Researcher: The target is a thioredoxin family protein from Polyangium, with the sequence MPSGSGRRGGGGLSTGGQPRLLEFTSGSCAACARMAPIVNQVERRCLAEADGSLVHVNIDEPEGEALAEHYEVRALPTFVGIDAQGAEVLRMVGVQTREKLASALGEVRGRACPPI

The starting minibinder is ENSISLFIRGKDGRRYYVQLDEEDLKLLEGFSDEEIAELLKDAVESFAKTVESEEEFERKVREEVEKIRKRKKR

Predicted complex (target, then binder):
Amino acid sequence: MPSGSGRRGGGGLSTGGQPRLLEFTSGSCAACARMAPIVNQVERRCLAEADGSLVHVNIDEPEGEALAEHYEVRALPTFVGIDAQGAEVLRMVGVQTREKLASALGEVRGRACPPI
Amino acid sequence: ENSISLFIRGKDGRRYYVQLDEEDLKLLEGFSDEEIAELLKDAVESFAKTVESEEEFERKVREEVEKIRKRKKR
Repeated sequence: MPSGSGRRGGGGLSTGGQPRLLEFTSGSCAACARMAPIVNQVERRCLAEADGSLVHVNIDEPEGEALAEHYEVRALPTFVGIDAQGAEVLRMVGVQTREKLASALGEVRGRACPPI
Repeated sequence: ENSISLFIRGKDGRRYYVQLDEEDLKLLEGFSDEEIAELLKDAVESFAKTVESEEEFERKVREEVEKIRKRKKR
């Protein structure tokens, strides 16, 4: 089991139980602001129904910081894909294209995203 | 346009940030942003034990970036 699994419930953030793509951001992160519209576009097109596959992790919150510590996130924005056990299966750092983000989200959720 | 923010929480409880802009990242041409973050991760975590200002964190990060650049030229 990943060291963070069941150890820290995340106070409203869940890292176990299903595959997820975690987006780590901060209000102090200029690159995150540039990434935000891209994330919103992919989220709207790929997750027409909320299914929990994309989780916004704000490290300005205690739970978000704890997750960043767990996955050893030190750069923002960072995307971490995890399996149902919370183990990291992919990582993308920095501003991503719509295509890469959609591809990663589809890979993590096991279902390709619709064309954007 | 390409940029990332590196961050740590120092031993004083404050969080420190450094933005690596396009010029900084070009010094590491041939590495992706993901590779750069991974190469810097251990160093940045060690800096958390000593840095007391954002200026000091930025200086240490930029020194580490230069070390990585020189090692790539092998």

Modeller: All the structures and outcomes discussed here are computed predictions, and none is an experimental measurement.

Researcher: What happens with Phe7Ser, in the binder's first strand, together with Glu66Lys in its third helix?

Modeller: That mutant is predicted to bind worse than the starting design, which stays as the baseline. Binder Phe7 rests against target Ile59, Val73, Arg74, Ala75 and Leu76, and makes a backbone hydrogen bond with Arg74. Binder Glu66 has no consistent contact. The mutant cannot be placed reliably, plausibly because serine leaves a largely hydrophobic patch uncovered, though the two mutations are not separated.

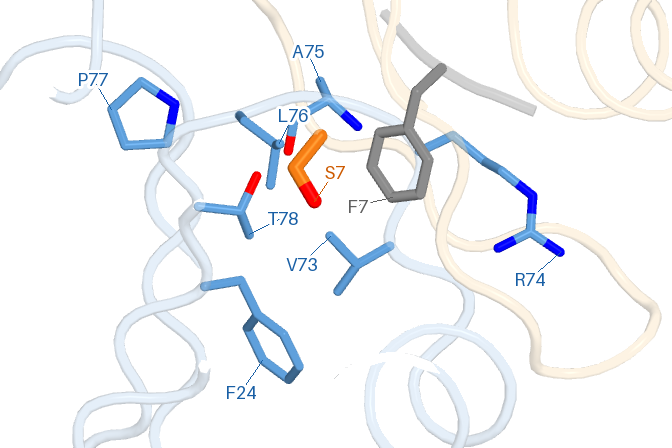
Phe7Ser is overlaid on the baseline pose near target Val73, Arg74 and Leu76, with the old side chain gray, the new one orange and target residues blue. The close-ups each come from a single predicted structure, whose polar contacts are dashed; the text follows the consensus of the predictions, so the two can differ.

Researcher: And Phe7Leu, paired with Val44Ile in the second helix?

Modeller: The pair is expected to reduce affinity. Binder Val44 only grazes target Arg74, and the mutant has no dependable pose. Leucine keeps position 7 hydrophobic, so the patch may need the size and flat face of a ring, but the larger residue at 44 could also contribute.

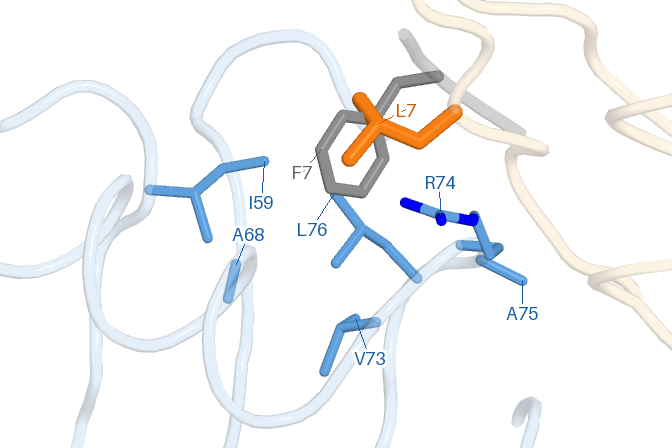
Phe7Leu is shown with target Ile59, Val73, Arg74, Ala75 and Leu76.

Researcher: What does Glu23Asp do in the first helix?

Modeller: Predicted binding is essentially unchanged, and the baseline stays. The side chain gets shorter but keeps its charge, and neither version makes lasting contact with the target.

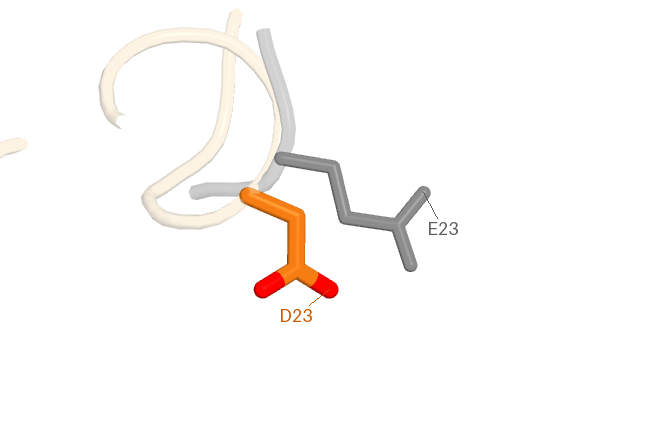
Glu23Asp is shown with no target residue near enough to draw.

Researcher: How about Glu1Trp at the amino terminus, with Arg15Leu in the second strand?

Modeller: This comes out about level in the prediction and is not kept. Binder Glu1 lies against target Arg34, which tryptophan only brushes. Binder Arg15 touches target Ile59, hydrogen bonds to its backbone and forms salt bridges with target Asp60 and Glu65. Leucine scarcely reaches those three. A new hydrogen bond from binder Tyr17 to target Asp60 may offset some of that loss.

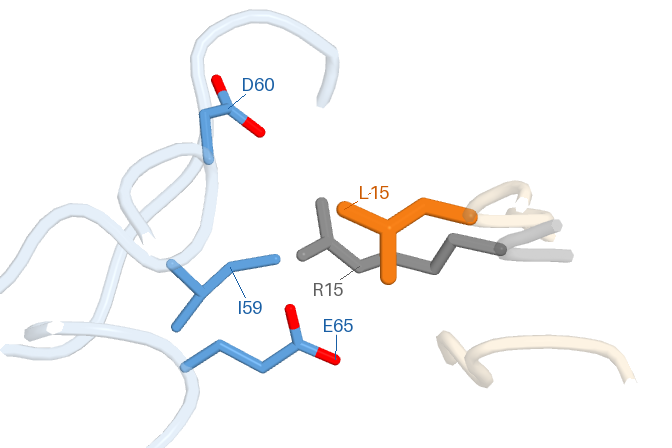
Arg15Leu is shown beside target Ile59, Asp60 and Glu65.

Researcher: What about Asp33Pro in the second helix and Arg62Lys in the third?

Modeller: This mutant is predicted to bind better and becomes the baseline. Proline sits against target Val93, as aspartate does, while binder position 62 stays out of the interface. Binder Glu34 gains a hydrogen bond to the backbone of target Val93, and binder Glu1 stops packing against target Arg34. Proline's rigidity may help position its neighbour, although neither mutation is seen alone.

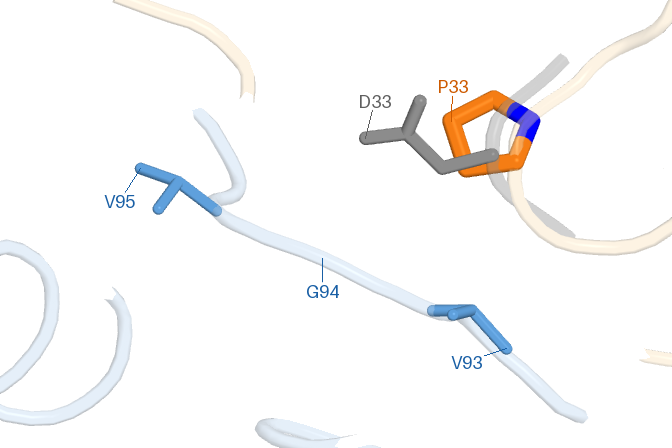
Asp33Pro is shown next to target Val93, Gly94 and Val95.

Researcher: From that baseline, what do Arg15Asp and Glu34Gln do?

Modeller: They are expected to reduce affinity sharply, and no trustworthy pose emerges. Aspartate puts a negative charge where arginine pairs with target Asp60 and Glu65. Since the mutant with leucine there holds level, repulsion is a likelier explanation than the missing salt bridges alone. Glutamine may also disturb the hold of binder Glu34, in the second helix, on target Met92 and Val93.

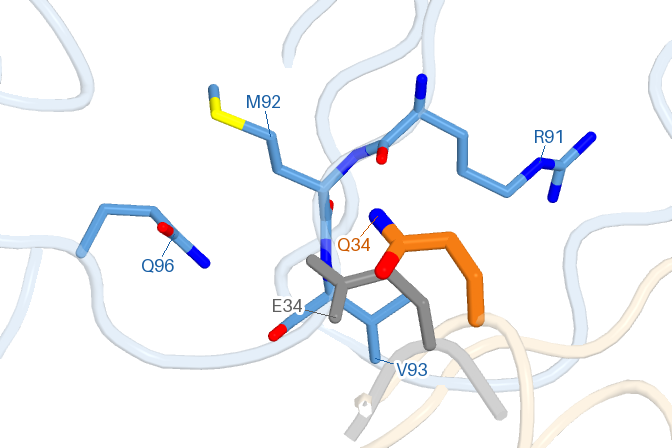
Glu34Gln is overlaid on the baseline pose near target Arg91, Met92 and Val93.

Researcher: How does Ser3Met fare in the first strand?

Modeller: It comes out ahead in the prediction and is carried forward. Serine only skims target Ala31, Arg34, Gly94 and Val95. Methionine settles against target Ala30 and Ala31, and its backbone hydrogen bonds with that of Val95. The longer nonpolar side chain probably secures this end of the strand, outweighing the hydrogen bonds lost from binder Glu1 to target Arg34 and from binder Glu34 to target Val93.

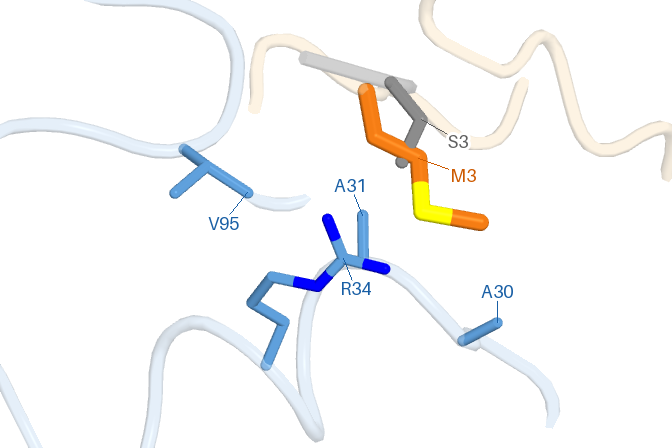
Ser3Met is shown among target Ala30, Ala31, Arg34 and Val95.

Researcher: What if two glutamates are shortened, with Glu1Asp and Glu45Asp?

Modeller: The mutant is predicted to bind far worse. In the second helix, binder Glu45 forms a salt bridge with target Arg74, which aspartate loses. Binder Phe7 also comes away from target Ala75, and binder Glu34 from target Val93. New salt bridges, from binder Asp1 to target Arg34 and binder Glu38 to target Arg74, do not compensate. Reach at position 45 may matter, though its effect is not isolated.

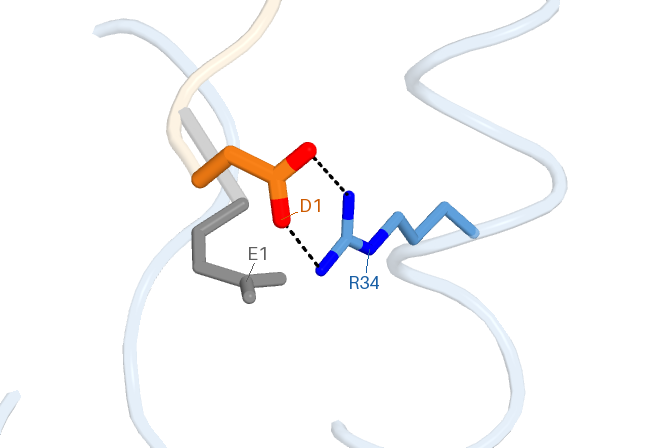
Glu1Asp is shown with target Arg34.

Researcher: And the charge reversal Lys41Glu, in the second helix?

Modeller: It falls behind in the prediction. Binder Lys41 lies against target Arg74 despite their like charges, but glutamate forms no salt bridge and loses steady contact altogether. Binder Met3, Pro33 and Glu34 gain packing, while Phe7 loses target Ala75 and binder Arg15 loses its packing with target Ile59 and its bridge to Asp60. Removing an apparent repulsion seems to shift the interface unfavorably.

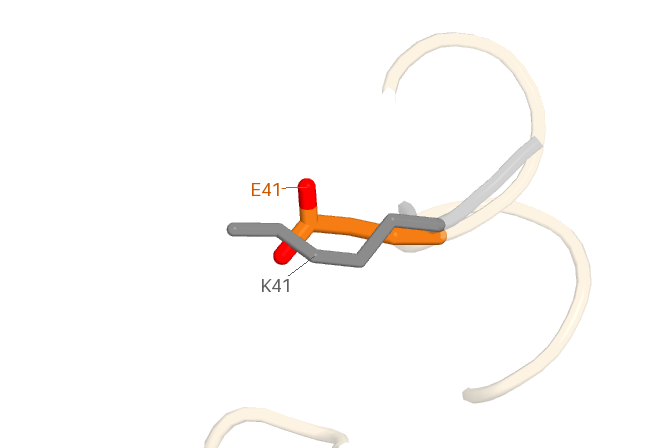
Lys41Glu is shown with the old binder overlaid on the new pose and no target residue near enough to draw.

Researcher: What comes of Phe7Lys with Glu45Tyr?

Modeller: Together they are expected to reduce affinity greatly, leaving no reliable placement. Lysine brings a charge to the mostly nonpolar patch under binder Phe7, and tyrosine cannot keep the salt bridge to target Arg74. Either could be costly.

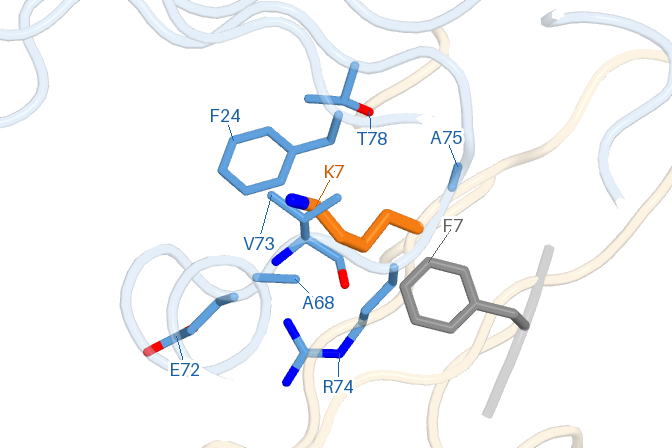
Phe7Lys is overlaid on the baseline pose near target Val73, Arg74 and Ala75.

Researcher: What about Arg9Glu alone, in the first strand?

Modeller: It is predicted to bind worse. Binder Arg9 makes a salt bridge with target Glu65, and the mutation turns that attraction into two neighbouring negative charges, the likely cause. Binder Ile4 also loses its contact with target Ala75.

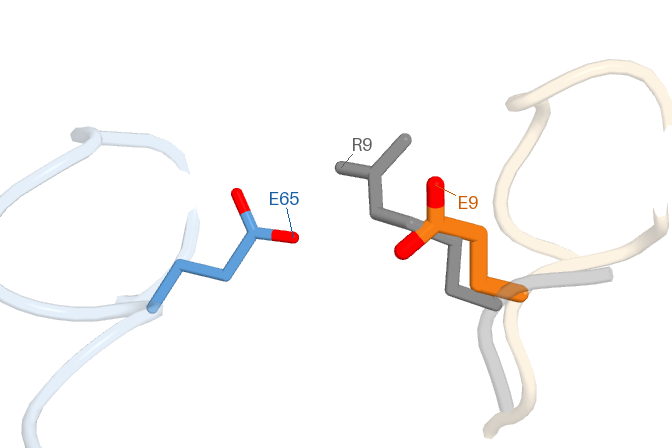
Arg9Glu is shown beside target Glu65.

Researcher: And Arg9His at the same position?

Modeller: That also comes out behind in the prediction. Histidine hydrogen bonds to target Glu65, but it is shorter and mostly uncharged, so probably a weaker partner than arginine. Packing also disappears between binder Phe7 and target Ala75, and between binder Pro33 and target Val93.

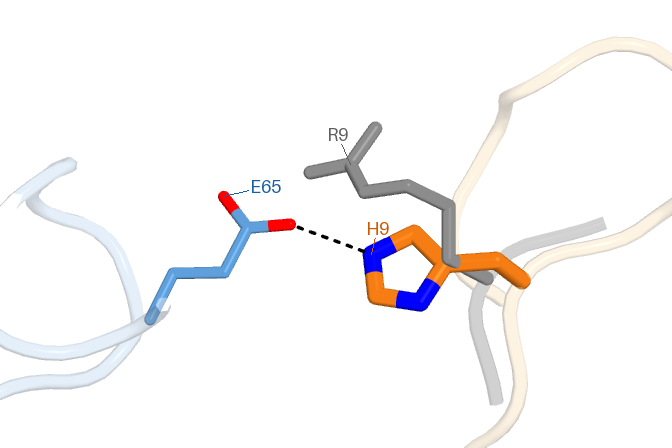
Arg9His is shown with target Glu65.

Researcher: How does Arg9Ser do alongside Tyr17His, in the second strand?

Modeller: This mutant is predicted to bind much worse, and its pose is uncertain. Serine cannot form the salt bridge with target Glu65. Binder Tyr17 lies over target Ser26 and Ser28 and hydrogen bonds to Ser26, and the smaller, more polar histidine may cover them poorly. Each mutation's share is unknown.

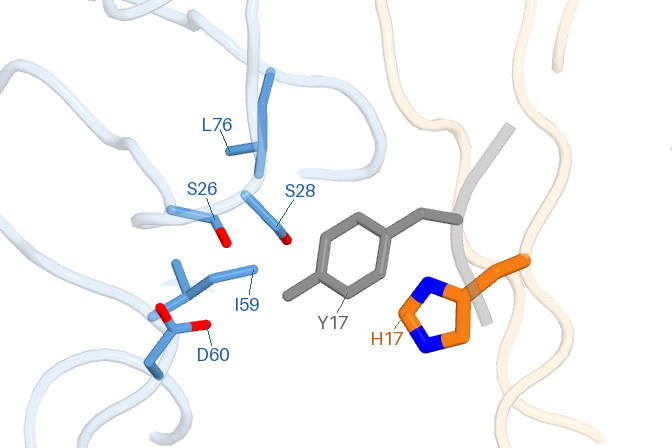
Tyr17His is shown with target Ser26, Ser28, Ile59 and Asp60.

Researcher: What does Ala37Val do in the second helix?

Modeller: It is expected to enhance affinity, and it joins the baseline. Alanine hardly reaches target Ala75, whereas valine presses against target Arg74, whose long side chain offers nonpolar surface as well as charge. Binder Glu34 also regains its hydrogen bond to the backbone of target Val93. The added methyl groups appear to fill a gap.

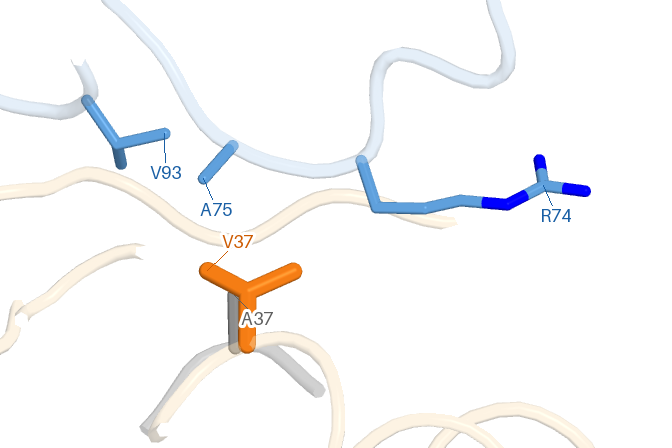
Ala37Val is shown near target Arg74, Ala75 and Val93.

Researcher: What if Tyr17Phe removes the hydroxyl from that ring?

Modeller: The prediction is about even, so the baseline keeps tyrosine. Phenylalanine gives up the hydrogen bond to target Ser26 but still covers Ser26 and Ser28, which suggests that the ring does most of the work.

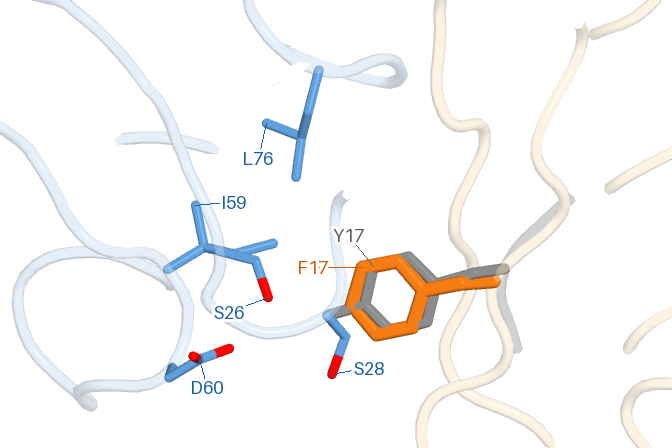
Tyr17Phe is shown with target Ser26, Ser28, Ile59 and Asp60.

Researcher: And the first-strand neighbours Ile4Met and Ser5Ala?

Modeller: The pair is predicted to bind better, and both enter the baseline. Binder Ile4 rests on target Ala75 and Val93, which methionine touches only lightly. Alanine keeps serine's contact with target Cys29 and its backbone hydrogen bond with target Leu76. Binder Asn2 gains packing against target Ala30 and Ala31 and a backbone hydrogen bond to Arg34, while losing its bond to Val95. Binder Met3 comes off target Ala31. The benefit may lie in this rearrangement, but it cannot be assigned to either mutation.

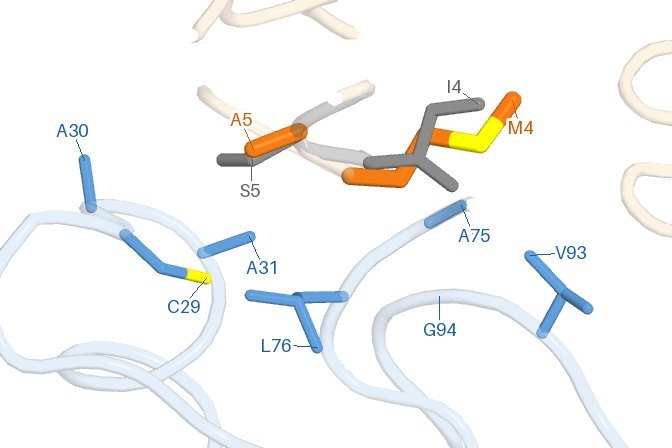
Ile4Met and Ser5Ala are shown with target Cys29, Ala31, Ala75, Leu76 and Val93.

Researcher: What happens if Val37Ala now restores the original alanine?

Modeller: It comes out far behind in the prediction. The packing against target Arg74 vanishes, and alanine makes no stable contact in its place. As a single mutation, this supports the idea that valine's bulk matters here.

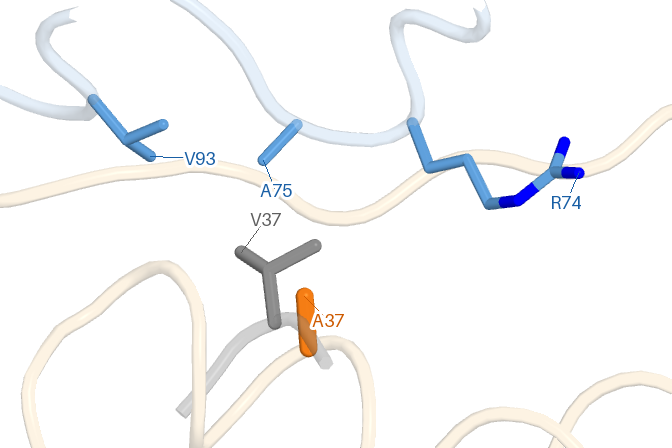
Val37Ala is shown near target Arg74, Ala75 and Val93.

Researcher: How about Ala5Phe, with Glu38Phe in the second helix?

Modeller: These are expected to reduce affinity by a wide margin. Binder Phe5 keeps the contact with target Cys29 and the backbone bond with Leu76, and spreads onto Ala30 and Ala31. However, binder Asn2 loses target Ala30 and its bond to Arg34, and binder Gln19 loses a hydrogen bond to the backbone of target Ser28. The ring may crowd out its neighbours, though binder position 38 also loses its faint contact with target Arg74.

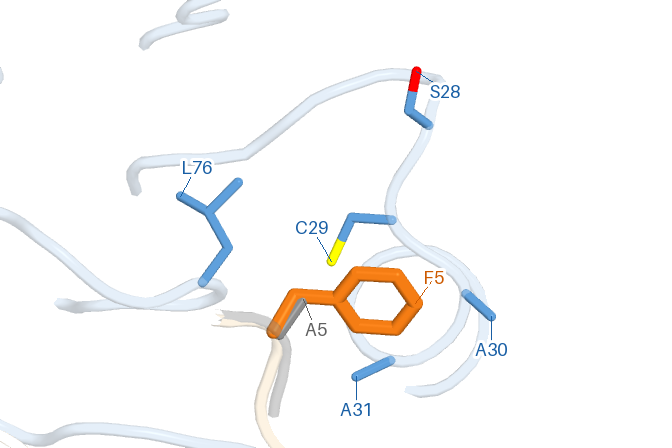
Ala5Phe is shown among target Ser28, Cys29, Ala30, Ala31 and Leu76.

Researcher: And Val37Glu?

Modeller: It is predicted to bind worse, so valine stays. Glutamate touches target Arg74 and Ala75, forms a salt bridge with Arg74 and hydrogen bonds to its backbone, so the contacts do not explain the result. One possibility is that stripping water from the carboxylate costs more than those interactions return.

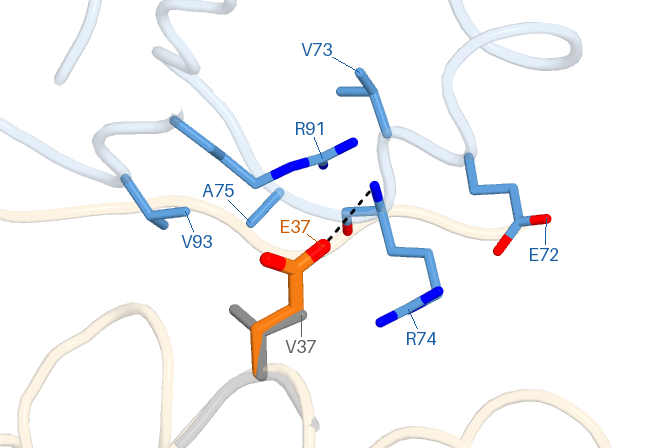
Val37Glu is shown with target Glu72, Arg74, Ala75 and Val93.

Researcher: Which design is best overall?

Modeller: The baseline carrying Ser3Met, Ile4Met, Ser5Ala, Asp33Pro, Ala37Val and Arg62Lys is predicted to bind far better than the start, with a confidently modelled interface. Its sequence is ENMMALFIRGKDGRRYYVQLDEEDLKLLEGFSPEEIVELLKDAVESFAKTVESEEEFERKVKEEVEKIRKRKKR

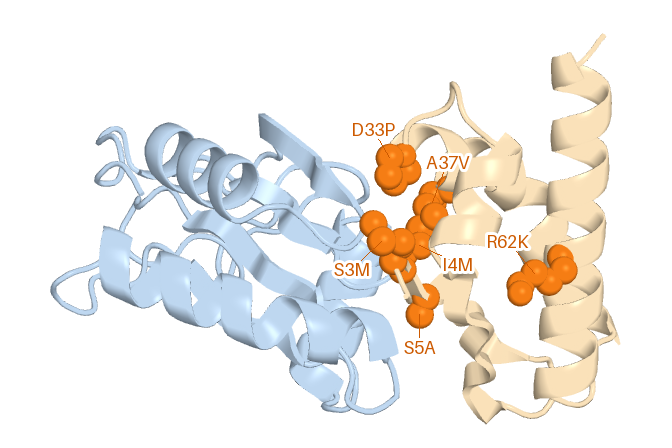
The whole final complex is shown with the target pale blue, the binder pale orange and the side chains that differ from the start as orange spheres.

Researcher: What does this target want from a binder?

Modeller: The predictions favor a strand whose backbone, at binder positions 3, 5 and 7, hydrogen bonds to target Val95, Leu76 and Arg74. Along it they prefer methionine at 3, a small residue at 5 against target Cys29, and phenylalanine at 7 on the hydrophobic patch. Arginine at 9 suits target Glu65. Arginine at 15 meets the same acidic area but appears more replaceable, and either tyrosine or phenylalanine at 17 covers target Ser26 and Ser28.

On the binder's second helix, they favor Pro33 and Glu34 against target Val93, with Val37, Lys41 and Glu45 around target Arg74. The evidence is clearest for valine's nonpolar bulk at 37.

Single mutations argue against glutamate or histidine at binder position 9, alanine or glutamate at 37, and glutamate at 41. With less certainty, paired mutations argue against replacing Phe7 or Glu45, or placing a large ring at 5, an acid at 15 or histidine at 17. Around target Arg74 especially, the predictions favor preserving close packing over adding another opposite charge.